Point mutations in a minibinder designed against D,D-heptose 1,7-bisphosphate phosphatase

Target, D,D-heptose 1,7-bisphosphate phosphatase from Alphaproteobacteria: MNDKMILPEGATFVDGVFHQNLRPEKTSKPRPALFLDRDGCVVLEAHYLHKVKDVDVIVGAADVIARANALEIAVVFVTNQAGVGYGYFGWPDFFQVQNEILGQLAKQGAQVDGVYACPFHEKGKPPYDHPDHPARKPNPGMLMSAAEELNLDLGRSWIIGDRAGDLEAGLNAGLAGGVHVATGHGRREGEREAALALNAKNFQALAANSIADIKQLIGLFS

Starting binder, 66 residues: MSEAERMVEELIEKIREAKRRLREGDGAAKPEIKYLHYVLWKILRKNIGLPEDEARVKLDKYMKEA

The site on the target combines a helical surface (including Gly141, Met144, Glu148, Glu168 and Asn172) with loops bearing Asp15, His130, Asp132, Pro134 and Asn139. Binder helix 2 spans both regions, and helix 3 meets the loops. All structures and binding outcomes described here are computed predictions, not measurements. Each mutant is compared with the parent sequence, meaning the best design up to that point.

1. With the starting binder as parent, L59Y keeps predicted affinity near baseline and is not retained. Leu59, in binder helix 3, rests against target Pro134, whereas tyrosine only grazes His130, Asp132 and Pro134. Binder Lys34 gains a salt bridge to Asp132, but binder His37 loses contact with Pro134.

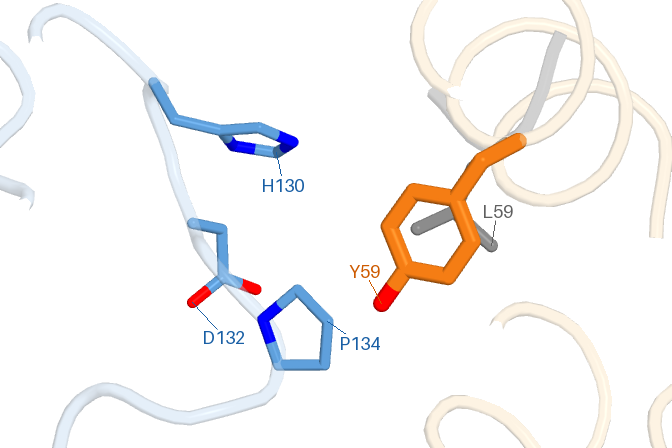
L59Y beside target His130, Asp132 and Pro134, with the old side chain gray, the new one orange and target residues blue. Only one of the repeated predictions is pictured each time, with dashes for its possible hydrogen bonds; the discussion ignores those that don't recur across predictions.

2. With L59F present, the binder's hold on the target is predicted to loosen. Phenylalanine makes only marginal contact with target Pro134, and binder Lys34 and His37 change contacts as they do with tyrosine. Neither ring reproduces the leucine packing, although tyrosine's additional light contacts may compensate. Leu59 stays.

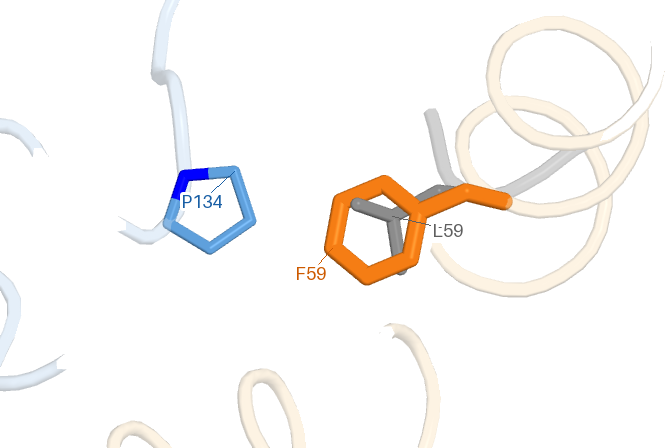
L59F beside target Pro134.

3. Introducing E52H leaves modelled affinity about the same. Glu52, in binder helix 3, lies against target Asp15. Histidine contacts Asp15, Phe120 and His130, and hydrogen bonds to His130 and the Asp15 backbone. These extra interactions bring no evident advantage, and the parent sequence is unchanged.

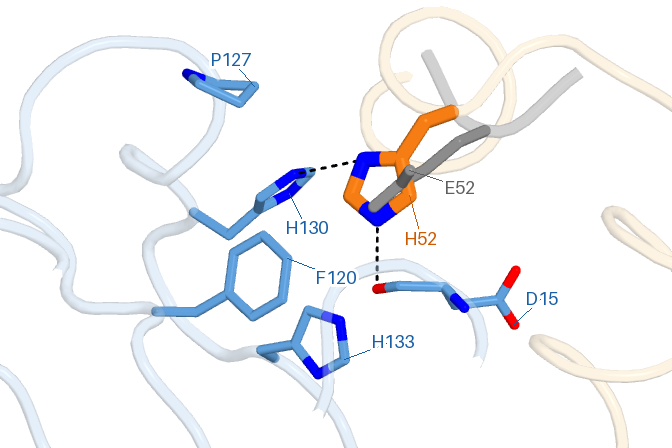
E52H among target Asp15, Phe120, Pro127, His130 and His133.

4. The R45E mutant is predicted to be a far weaker binder than the parent sequence. Arg45, in binder helix 2, forms a salt bridge with target Asp15, whereas glutamate puts a second negative charge beside it. The hydrogen bond from binder Trp41 to Asp15 and the salt bridge from binder Lys42 to target Glu148 also disappear. Replacing attraction with repulsion probably accounts for much of the penalty, and Arg45 is kept.

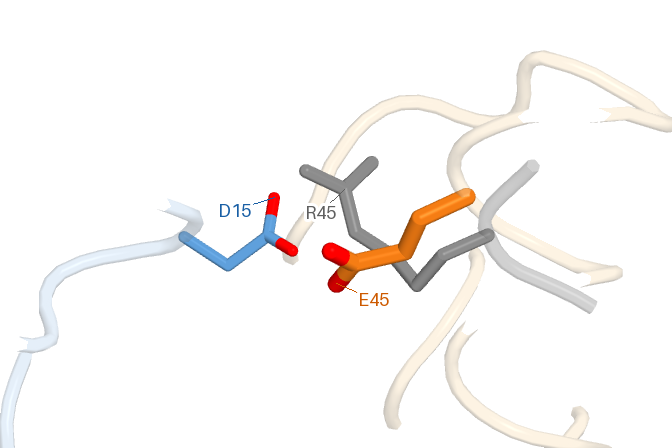
R45E beside target Asp15.

5. The W41M mutant is expected to associate far less readily than the parent sequence and is discarded. Trp41, in binder helix 2, contacts target Asp15 and Pro134 and hydrogen bonds to Asp15. The mutant cannot be placed reliably on the target, so its contacts are unknown. Flexible methionine may be a poor substitute for a rigid ring bearing a polar nitrogen.

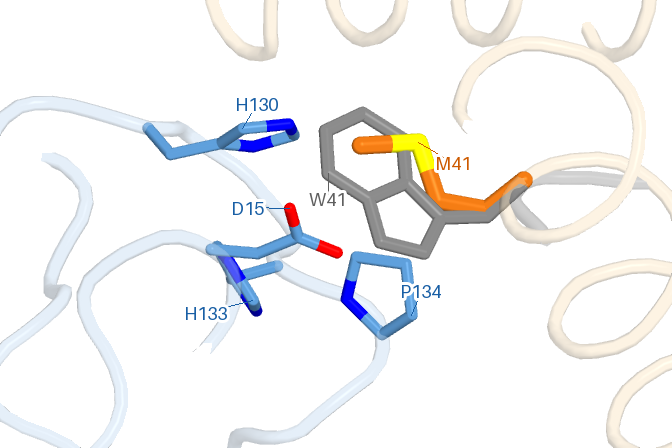
W41M superimposed on the parent's pose, with target Asp15, His130, His133 and Pro134.

6. If the binder undergoes W41H, the complex is predicted to form more readily. Histidine still packs against target Asp15 and Pro134, although the hydrogen bond to Asp15 is lost, as is the contact between binder Pro31 and target Leu171. The contacts do not explain the gain; a smaller, more polar ring may simply suit the neighborhood of a carboxylate. W41H enters the parent sequence.

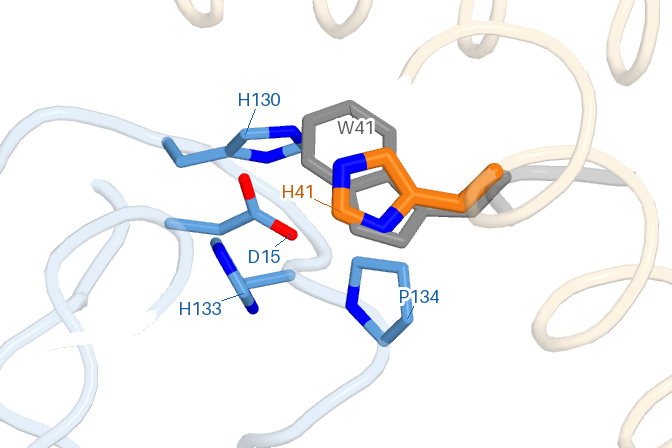
W41H among target Asp15, His130, His133 and Pro134.

7. Relative to this parent sequence, Y35R greatly raises predicted affinity. Tyr35, in binder helix 2, contacts only target Met144. Arginine preserves that contact, reaches Asn172 and Ala173, and hydrogen bonds to the Asn172 backbone. Its long aliphatic stem and hydrogen-bonding tip plausibly suit a nonpolar patch bordered by an accessible carbonyl. The gain comes despite loss of the salt bridge between binder Lys30 and target Glu168, and Y35R is carried forward.

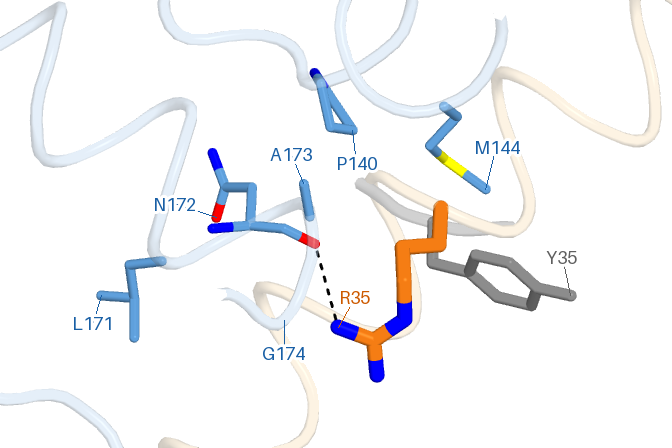
Y35R among target Pro140, Met144, Leu171, Asn172, Ala173 and Gly174.

8. With E52H added to the parent sequence containing His41 and Arg35, the binder's hold is expected to loosen. Binder Glu52 packs against target Asp15 despite their like charges. Histidine removes that pairing but now contacts only Phe120, without the hydrogen bonds seen in mutant 3. This may explain why the same mutation fares differently in the two backgrounds. Glu52 stays.

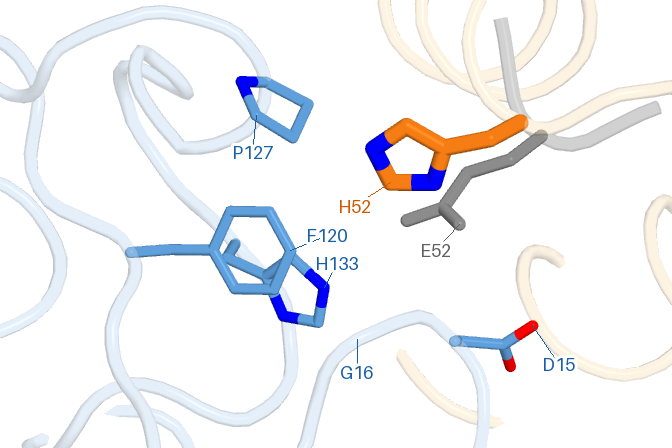
E52H among target Asp15, Gly16, Phe120, Pro127 and His133.

9. Introducing R56M raises computed affinity. Arg56, in binder helix 3, touches only target His130, while methionine lies against His130, His133 and Pro134. Binder Glu52 also gains a hydrogen bond to His133. A flexible, uncharged side chain appears to fit this cluster of rings better, and R56M joins the parent sequence.

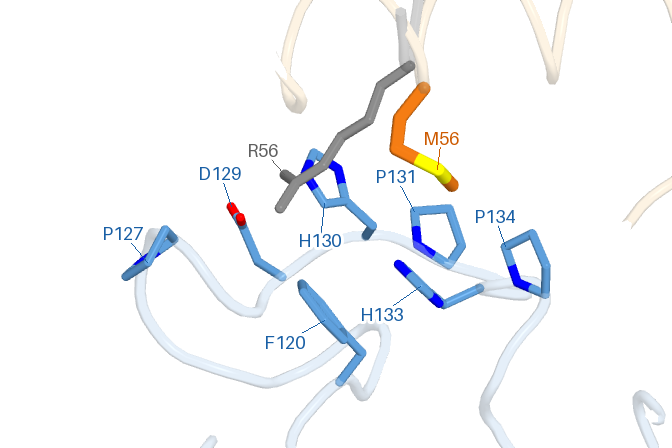
R56M among target Phe120, Pro127, Asp129, His130, Pro131, His133 and Pro134.

10. The Y38V mutant is predicted to bind about as well as the parent sequence. Tyr38, in binder helix 2, covers target Gly141, Met144 and Glu148 and hydrogen bonds to Ser145 and Glu148. Valine gives up those bonds and contacts Pro134, Pro140, Gly141 and Met144, while binder Arg35 regains packing against Asn172. Added packing may offset the lost polar interactions. Tyr38 is retained.

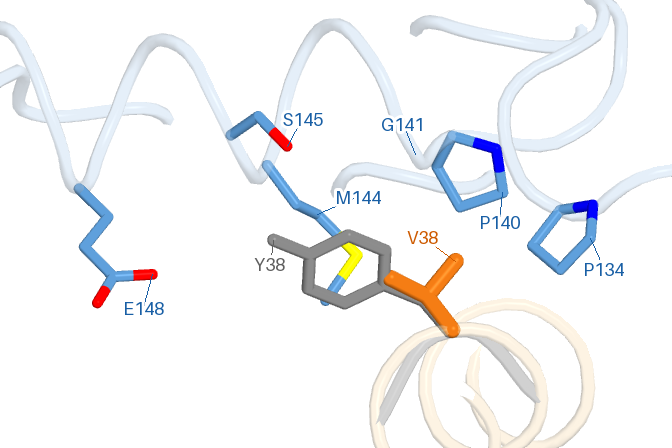
Y38V among target Pro134, Pro140, Gly141, Met144, Ser145 and Glu148.

11. The H41I mutant is expected to associate less readily than the parent sequence. Isoleucine keeps histidine's contact with target Pro134 but not with Asp15. Binder Glu52 trades its hydrogen bond to His133 for contact with Asp15, and binder Met56 leaves Pro134. A salt bridge from binder Lys34 to Asp132 and packing of binder Arg35 against Asn172 evidently do not compensate. Together with mutants 5 and 6, this suggests a preference for a nitrogen-containing ring, and His41 stays.

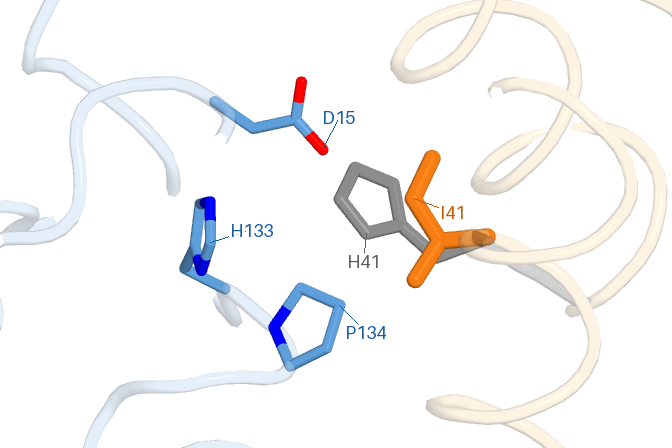
H41I beside target Asp15, His133 and Pro134.

12. If the binder undergoes K30I, the complex is predicted to form about as readily. Lys30, in binder helix 2, now only brushes target Glu168, and isoleucine makes similarly faint contact with Asn172. The position appears peripheral, and the mutation is not adopted.

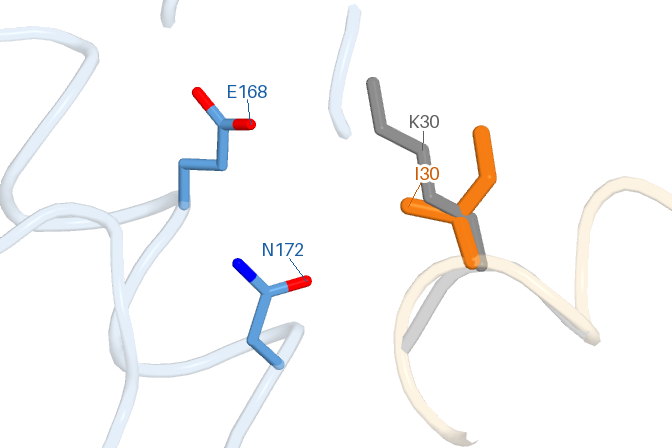
K30I beside target Glu168 and Asn172.

13. Against the parent sequence, Y38I sharply lowers predicted affinity and is discarded. Isoleucine loses tyrosine's hydrogen bonds to target Ser145 and Glu148 and contacts Pro134, Pro140, Gly141 and Met144. The tolerated valine does the same, so these changes alone cannot explain the drop. Binder Pro31 also loses contact with target Asn172, which may mean that the extra methyl group shifts helix 2, but the cause is uncertain.

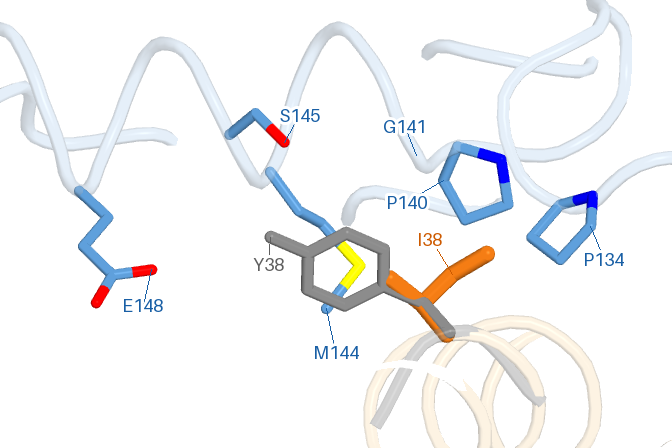
Y38I among target Pro134, Pro140, Gly141, Met144, Ser145 and Glu148.

14. With D53Y present, the binder's hold is expected to stay about the same. Asp53, in binder helix 3, hydrogen bonds to target His130. Tyrosine packs against that histidine instead, and binder Glu52 gains contact with target Asp15. The two ways of engaging His130 seem comparable, and Asp53 is kept.

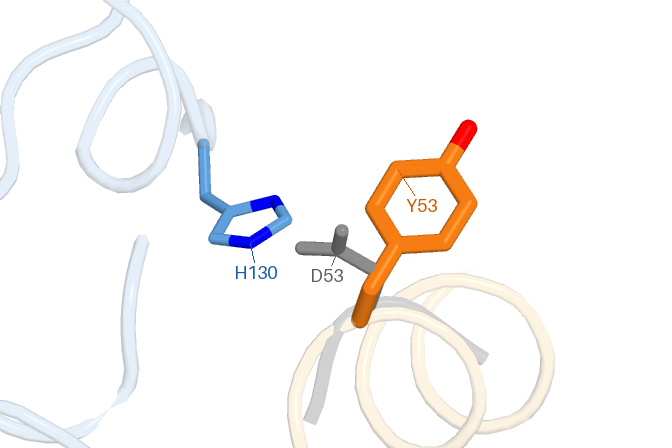
D53Y beside target His130.

15. Introducing H37Q leaves computed affinity essentially unchanged. His37, in binder helix 2, rests against target Asp132 and Pro134, whereas glutamine hydrogen bonds to the side chain and backbone of Asp132. Binder Lys34 gains a salt bridge to Asp132, and binder Tyr38 a hydrogen bond to the target Ser145 backbone. These polar gains may only repay the lost packing and the cost of displacing water. His37 stays.

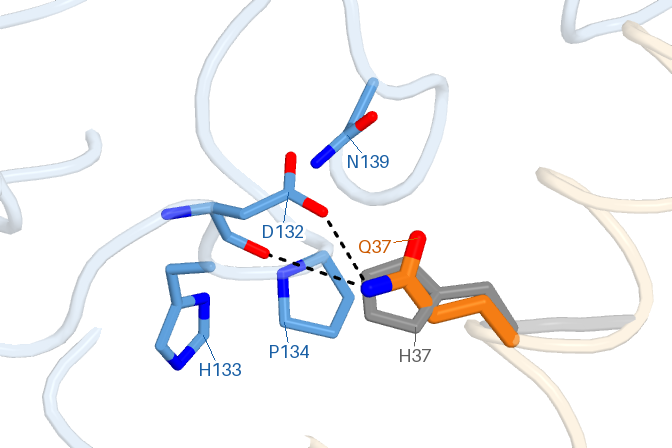
H37Q among target Asp132, His133, Pro134 and Asn139.

16. The H37M mutant is predicted to be about as effective a binder as the parent sequence. Methionine keeps histidine's contact with target Pro134 and exchanges Asp132 for Asn139. Binder Lys34 again pairs with Asp132, and binder Arg35 packs against target Asn172. Position 37 thus appears to accept both polar and nonpolar side chains, and the parent sequence is unchanged.

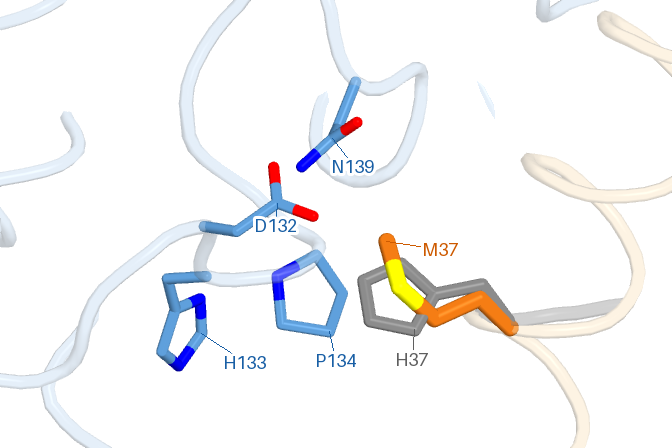
H37M among target Asp132, His133, Pro134 and Asn139.

The best design overall is Y35R+W41H+R56M. It is predicted to bind far better than the starting binder, and its interface is modelled with confidence.

Final sequence: MSEAERMVEELIEKIREAKRRLREGDGAAKPEIKRLHYVLHKILRKNIGLPEDEAMVKLDKYMKEA

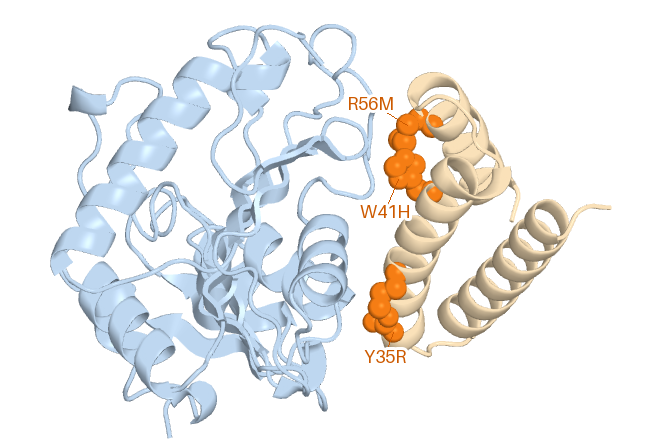
The whole Y35R+W41H+R56M complex, with the target pale blue, the binder pale orange and the mutated side chains as orange spheres.

Against the target's loops, the predictions favor a positive charge at binder position 45 to pair with Asp15, and a compact polar ring at position 41 to meet Asp15 and Pro134. They also favor a flexible nonpolar side chain at position 56 against His130, His133 and Pro134, with Leu59 alongside. Against the target's helices, they favor arginine at binder position 35, spanning Met144 and the Asn172 backbone, and either tyrosine or valine at position 38 over Gly141 and Met144. Binder Lys34 and Lys42 engage target Asn139 and Glu148, respectively, although neither is tested by mutation. Binder positions 30, 37 and 53 tolerate the substitutions examined.

The predictions most strongly disfavor glutamate at binder position 45, methionine at 41 and isoleucine at 38. They also disfavor isoleucine at 41, phenylalanine at 59 and, once His41 and Arg35 are present, histidine at 52.